The target was a tetratricopeptide repeat protein from Vibrionaceae.

Target sequence: MLRSKDIELLLVHAALQVQYQKPEHAISILDAVLEIEPQHKEAMQTLAVACLQSGRYTRAIEVCEHLLKSDLHPDSAGLWFCLSQARWKQNDVDGARQAHRRYLQSLNSESHE

Starting nanobody, numbered sequentially: EVQLVESGGGVVQPGRSLRLSCAASGFTISDYSMHWVRQAPGKGLEWIGNIYLDGETDYNPSLKSLVTISRDDSTNTLYLQMNSLRAEDTAIYYCARENVDFDVIYLKPKMSWGKGTLVTVSS

Computed backbone of the complex, before any changes:
């Protein structure tokens, strides 16, 4: 039975696996976290990046779209960028440019209010 | 090693045109989204525009009629054509590669920047 502190340590570990270009290991950790907390936002954000890094573009798109629809407050620029890159790889060039424009717009709004 | 070297800057009279170059090495320029960004004295960075992998371009709406971004894949070079230059176009101009690798801690892409080239519009 995992506690909130144990989940935080697993997320740090998964992020390190992404940083060291080991996305399949990161996905395994993040799948386990999401079995326990299916709506864990940070886990899904890291999962989107790991899926992009590993060439799992369909899954990366699904996770990014889910987070962008349900995103209540976090910085969305990185999710738009991740979505754009995955769409380029799926040859959805119009969708990729559209997401990239949203990424650029989100950077301008970072200093909002 | 990735390198971006801007050139073509200098002193130019108002109303004139100028073409800046960005020579890329260590990577194929058409594999990345490439950007032009400028910084006027005492100001923040101002995005000029980008060219996508497929050659399509987007521009800052305030500069759209004055600038054109192009690329020559055979020389691995990015260009910025600027027309009808004004004193407020005085700035350091940077080219930048939008990297595909991702900073997962800050949830944002990494950028590779050139050193910049100074354009001074002065009568």
């Amino acid at each position: 039975m995992l506690r909130s502190k144990d989940i935080e340590l697993l997320l740090v570990h998964a992020a390190l696996q992404v940083q060291y270009q080991k996305p399949e290991h990161a996905i395994s950790i993040l799948d386990a976290v999401l079995e326990i907390e299916p709506q864990h936002k940070e886990a899904m954000q890291t999962l989107a990046v790991a899926c992009l890094q590993s060439g799992r573009y369909t899954r990366a798109i699904e996770v990014c779209e889910h987070l962008l629809k349900s995103d209540l407050h976090p910085d969305s620029a990185g999710l738009w960028f991740c979505l754009s890159q995955a769409r380029w790889k799926q040859n959805d060039v119009d969708g990729a440019r559209q997401a990239h424009r949203r990424y650029l717009q989100s950077l301008n709004s970072e200093s909002h209010e | 090693e990735v390198q971006l070297v801007e050139s073509g800057g200098g002193v130019v009279q108002p109303g004139r045109s100028l073409r800046l170059s960005c020579a890329a090495s260590g990577f194929t320029i058409s594999d990345y989204s490439m950007h032009w960004v400028r910084q006027a004295p005492g100001k923040g960075l101002e995005w000029i525009g980008n060219i996508y992998l497929d050659g399509e371009t987007d521009y800052n709406p305030s500069l759209k009629s004055l600038v054109t971004i192009s690329r020559d894949d055979s020389t691995n070079t990015l260009y910025l054509q600027m027309n009808s230059l004004r004193a407020e176009d005085t700035a350091i101009y940077y080219c930048a590669r939008e990297n595909v690798d991702f900073d997962v801690i800050y949830l944002k892409p990494k950028m590779s920047w050139g050193k910049g080239t100074l354009v001074t519009v002065s009568s």

All structures and outcomes here were computed rather than measured, and real binding may differ.

Once K was swapped to R at position 108, the binder was predicted to grip the target about as tightly as its parent sequence, the starting nanobody. This CDR3 lysine had no steady partner, while arginine formed salt bridges with target D75 and E110 and touched target L107. The added contacts brought no clear benefit, so lysine stayed.

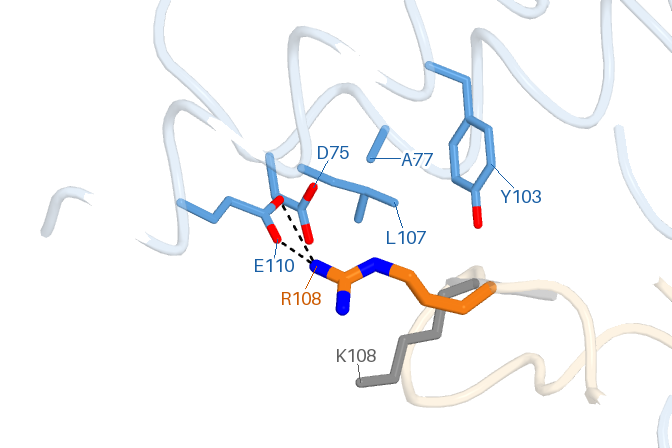
K to R at position 108 (old side chain gray, new orange), with target D75, L107 and E110 in blue. These views use one predicted model apiece and draw its polar contacts as dashes; the text goes by what most predictions agree on, which may be fewer bonds.

The next trial combined V to I at position 100, V to L at 104 and L to Y at 107. Binding-wise, the variant was predicted to be improved, and it became the parent sequence. Binder L104 reached target A15 as well as V18 and V49. Y107 kept leucine's contacts with target Q45, G78 and L79, added V49 and D75, and hydrogen-bonded to the Q45 backbone. I100 only grazed the target. The larger CDR3 side chains probably filled the surface better.

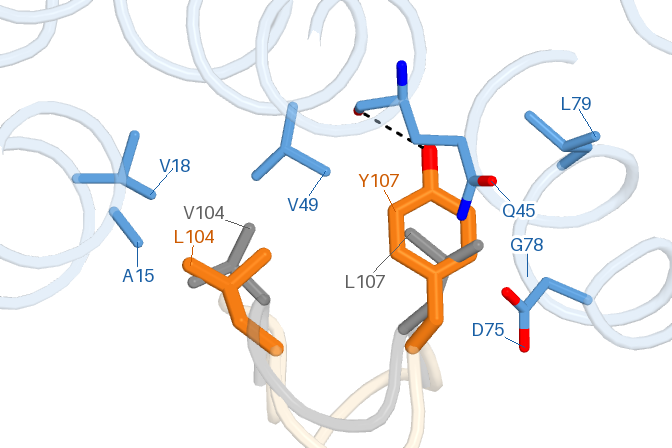
L to Y at position 107 and V to L at 104, with target A15, V18, Q45 and V49.

With L to Y at position 53, the modelled binder engaged the target more strongly than the parent sequence did. Both residues rested against target W88 from CDR2, but tyrosine added a hydrogen bond to target Q85, which leucine's side chain cannot make. The swap was carried forward.

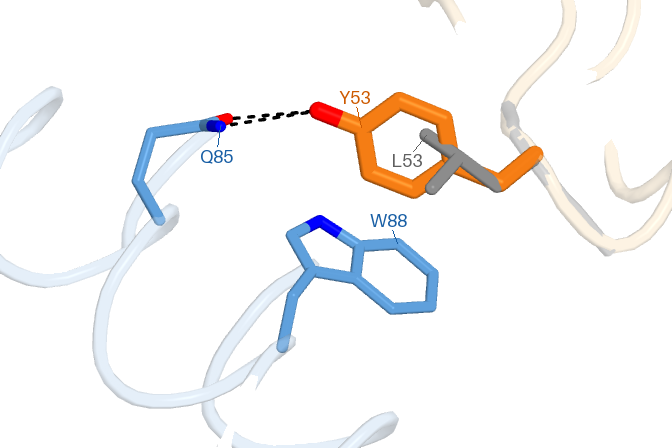
L to Y at position 53, with target Q85 and W88.

According to the prediction, a variant with S to G at position 33, N to Y at 50 and Y to D at 107 bound worse than the parent sequence. Binder Y50 hydrogen-bonded to target H100, but the pose shifted and D107 kept none of tyrosine's contacts. A short acid probably suited this patch beside target D75 poorly.

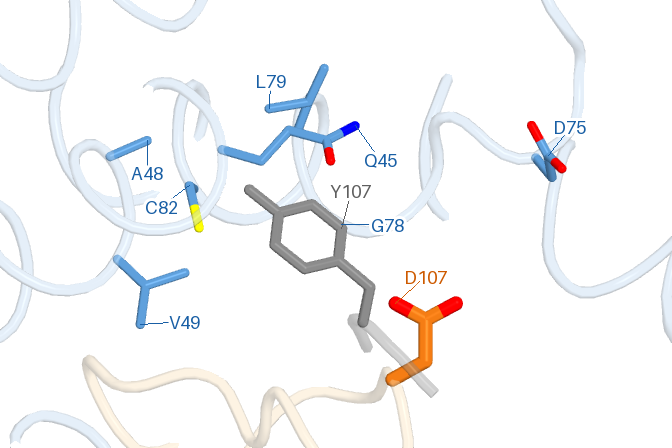
Y to D at position 107, with target Q45, V49 and D75.

Once Y went back to L at position 107, the binder was expected to grip more loosely than the parent sequence. Leucine touched target Q45 and made a backbone hydrogen bond with G78, but lost tyrosine's broad packing and its bond to Q45, suggesting that these mattered.

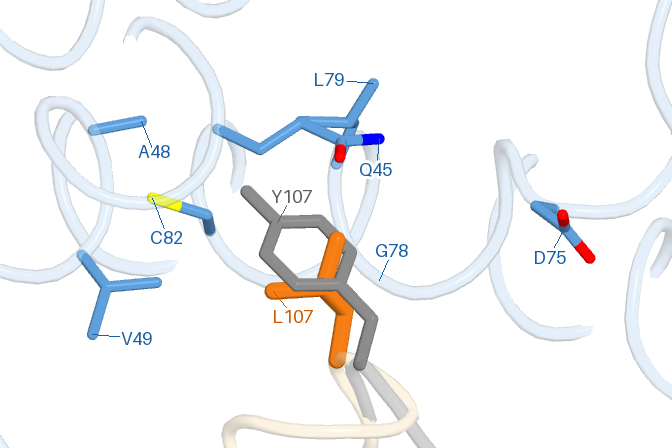
Y to L at position 107, with target Q45, G78 and L79.

Next came S to A at position 33, Y to G at 53 and Y to F at 107. Predicted binding was impaired. F107 preserved the ring's packing but lacked the hydroxyl to bond with target Q45, while binder G53 gave up target Q85 and W88. Either loss could have contributed; position 33 had little contact to lose.

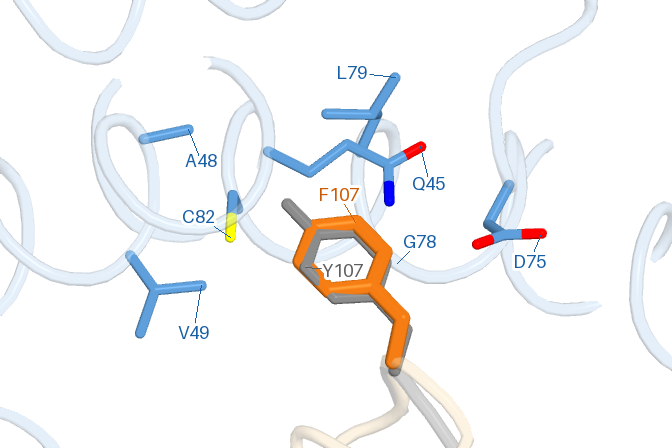
Y to F at position 107, with target Q45, V49 and L79.

With P to M at position 109, the modelled binder engaged the target far less strongly than the parent sequence did. Proline had nestled against target F81 and Y103, and the variant could not be placed reliably. Proline's rigid ring may have held CDR3 in shape.

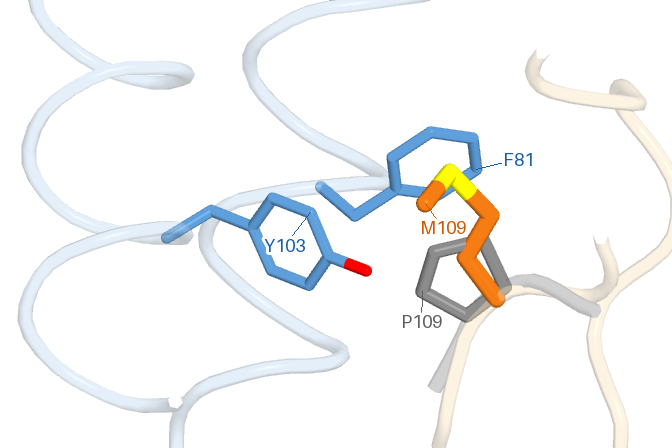
P to M at position 109, with target F81 and Y103.

According to the prediction, L to V at position 104 made binding far worse. Leucine had spanned target A15, V18 and V49, whereas valine reached only V18. This hydrophobic patch apparently rewarded the longer side chain.

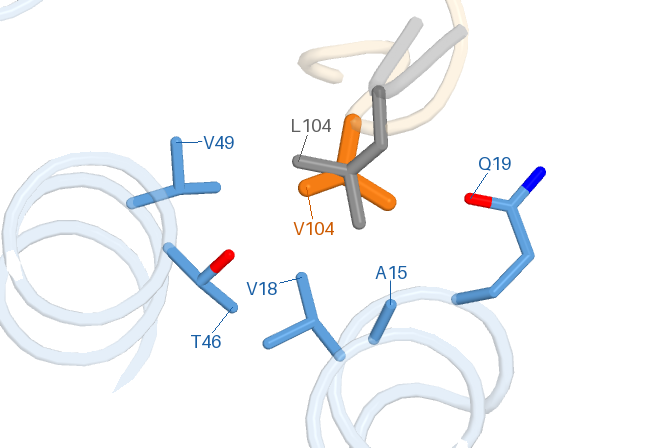
L to V at position 104, with target A15, V18 and V49.

Once E was swapped to Q at position 98, the binder was expected to hold on more loosely than the parent sequence. Glutamine still lay against target F81 but lost the packing and hydrogen bond with H100. The charged carboxylate was perhaps the better partner for that histidine.

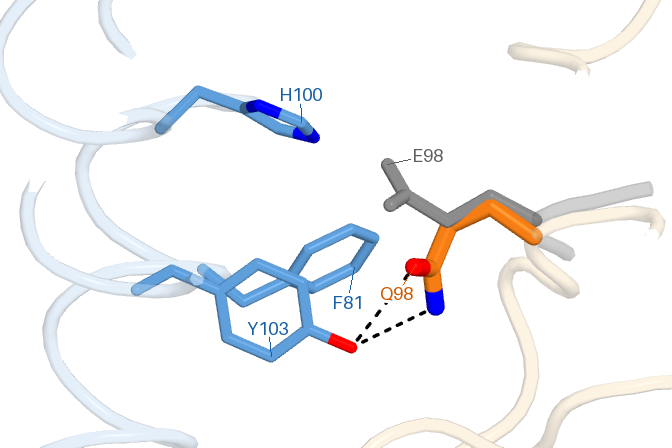
E to Q at position 98, with target F81, H100 and Y103.

Another trial joined E to D at position 56, E to Y at 98 and L to Y at 104. Binding-wise, it was predicted to be severely impaired. The old residues had touched target R97, F81, H100 and the V18 patch. Two bulky rings may have crowded the interface, but no dependable pose emerged to show it.

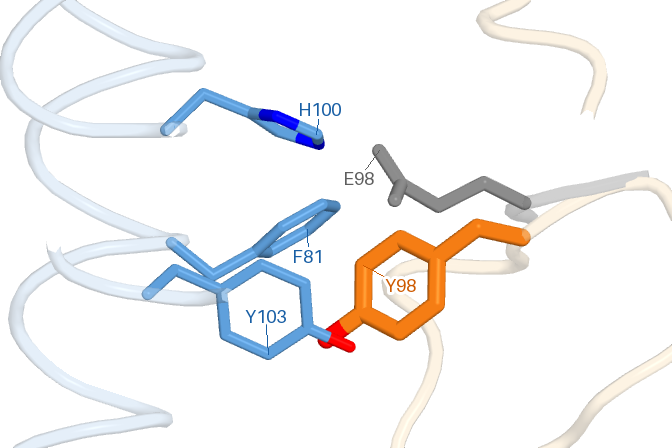
E to Y at position 98, laid onto the parent sequence's pose, with target F81, H100 and Y103.

With H to Q at position 35 and Y to R at 106, the modelled binder engaged the target far more strongly, and it became the parent sequence. Binder H35 had only brushed target H100 and L104, and Q35, Y106 and R106 had no steady contacts, so direct interactions did not explain the gain. Elsewhere, CDR1's D31 gained hydrogen bonds to target Q85 and W88, and its neighbor Y32 met Q85, while binder Y52 lost its bond to target H100. The swaps may have resettled the loops.

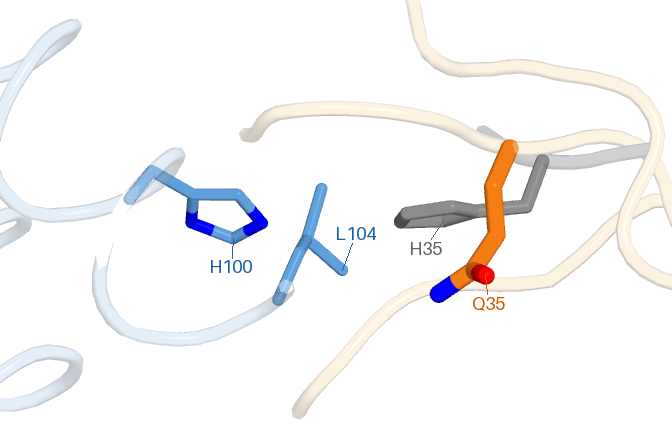
H to Q at position 35, with target H100 and L104.

According to the prediction, a variant with Y to M at position 52 and D to N at 101 bound worse than this new parent sequence. Tyrosine had covered target R97, H100, R101 and L104; methionine, lacking a broad ring, kept only the first two. Binder position 101 merely skimmed the target either way.

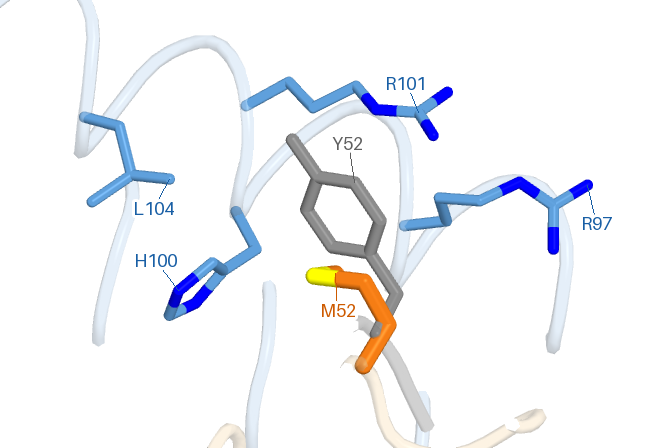
Y to M at position 52, with target R97, H100, R101 and L104.

Once I was swapped to D at position 100 and Y to L at 107, the predicted grip was far looser, and the pose was uncertain. In the parent sequence, I100 lay against target L52, Q53, F81 and Q85. Placing a charge there probably compounded the loss of tyrosine.

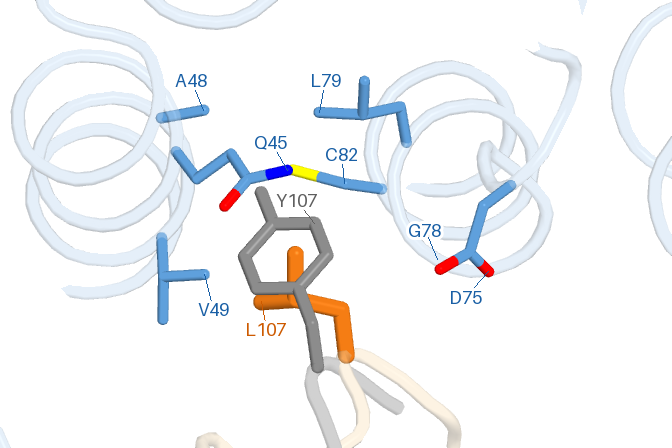
Y to L at position 107, with target Q45, V49 and G78.

For Y to A at position 53 with E to D at 56, computed binding was greatly impaired. Binder D56 preserved the salt bridge to target R97, but alanine lost hydrogen bonds to target S84 and Q85 and packing against W88 and A96, and the pose shifted. The missing tyrosine seemed the likelier cause.

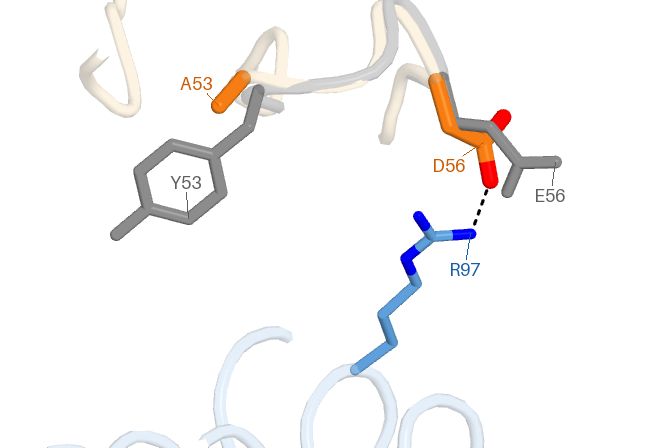
Y to A at position 53 and E to D at 56, with target R97 and the old binder laid onto the new pose.

With Y to A at positions 53 and 107 and L to V at 104, the modelled binder engaged the target far less strongly than the parent sequence did. No reliable pose emerged, plausibly because the side chains facing target W88, Q45 and V18 all shrank together.

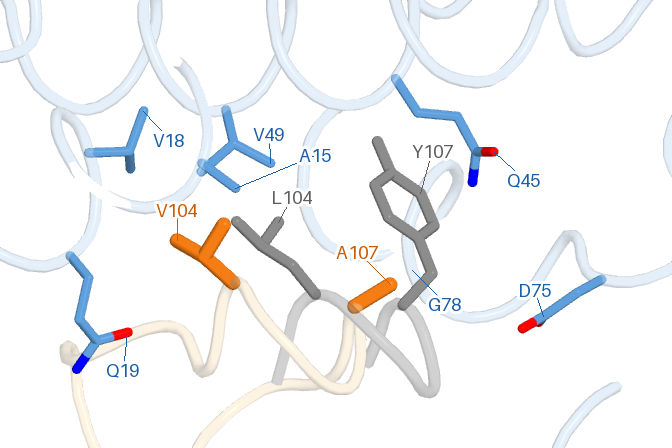
Y to A at position 107 and L to V at 104, with target A15, V18, Q45 and V49.

According to the prediction, Y to W at position 52 made binding worse. Tryptophan kept target R97 and H100 and added A96, but lost R101 and L104. Binder D31 also lost its hydrogen bonds, suggesting that the larger ring disturbed neighboring CDR1.

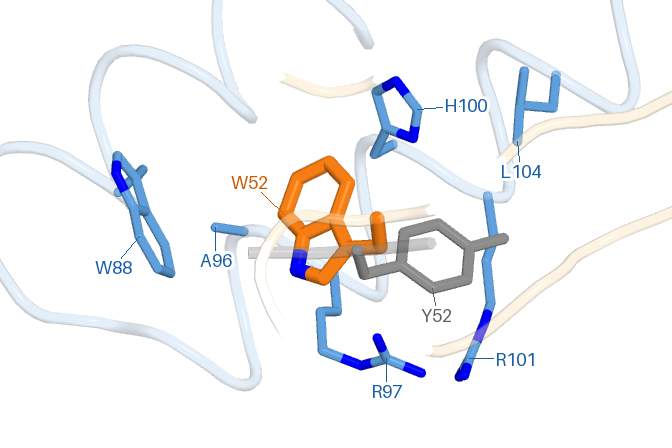
Y to W at position 52, with target A96, R97, H100 and R101.

Once L was swapped to G at position 104, Y to I at 107 and K to R at 108, the expected grip was far looser. Glycine hardly reached target A15, isoleucine lost the hydrogen bond to target Q45, and arginine lacked the salt bridge that lysine by then made with target E110. The CDR3 losses probably added up.

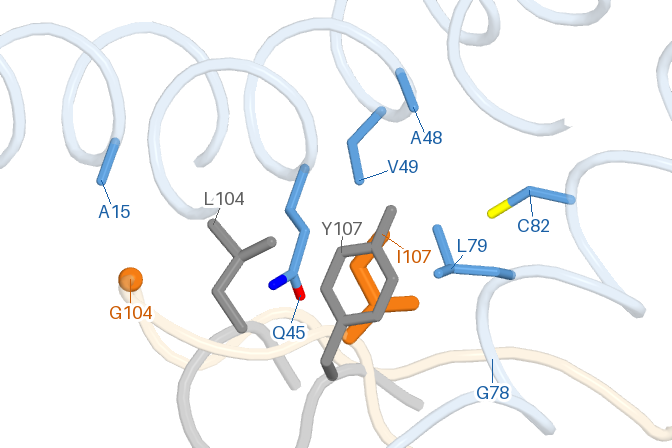
Y to I at position 107 and L to G at 104, with target A15, Q45 and V49.

For D to H at position 31 with Y to R at 107, predicted binding was heavily impaired. Histidine lost the hydrogen bonds to target Q85 and W88. Arginine traded tyrosine's contacts for a salt bridge with target D75, apparently too little compensation.

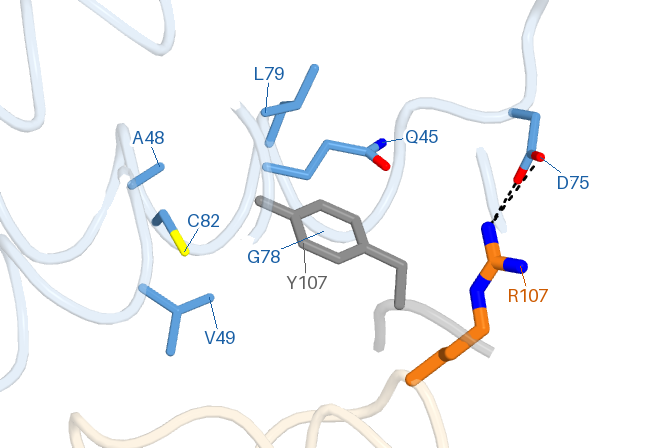
Y to R at position 107, with target Q45, V49 and D75.

The best design, predicted to bind far better than the start, carried H to Q at position 35, L to Y at 53, V to I at 100, V to L at 104, Y to R at 106 and L to Y at 107.

Final nanobody: EVQLVESGGGVVQPGRSLRLSCAASGFTISDYSMQWVRQAPGKGLEWIGNIYYDGETDYNPSLKSLVTISRDDSTNTLYLQMNSLRAEDTAIYYCARENIDFDLIRYKPKMSWGKGTLVTVSS

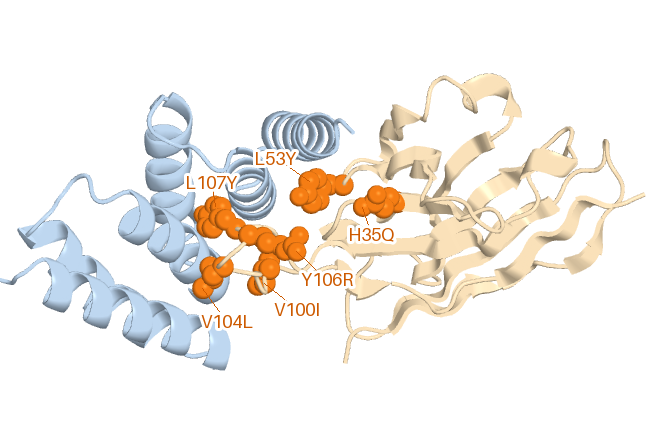
The final complex, with the target pale blue, the binder pale orange and the changed side chains as orange spheres.

Against this target, the predictions favored tyrosines that both packed and hydrogen-bonded: binder Y53 at target Q85 and W88, and binder Y107 around target Q45 and V49. They preferred leucine at binder position 104 for target A15 and V18, glutamate at 98 and proline at 109 beside target F81, and tyrosine over methionine or tryptophan at 52. Binder Q35 and R106 were favored as a pair, for unclear reasons. In the final model, the binder's hydrophobic I100 and F102 also met target F81, while its acidic D54, E56 and D58 paired with target R97 and R101.

The changes to avoid were shrinking the packing side chains, replacing the proline and, judging from combined swaps, putting a charge at binder position 100 or 107. Extra salt bridges alone did not guarantee better predicted binding.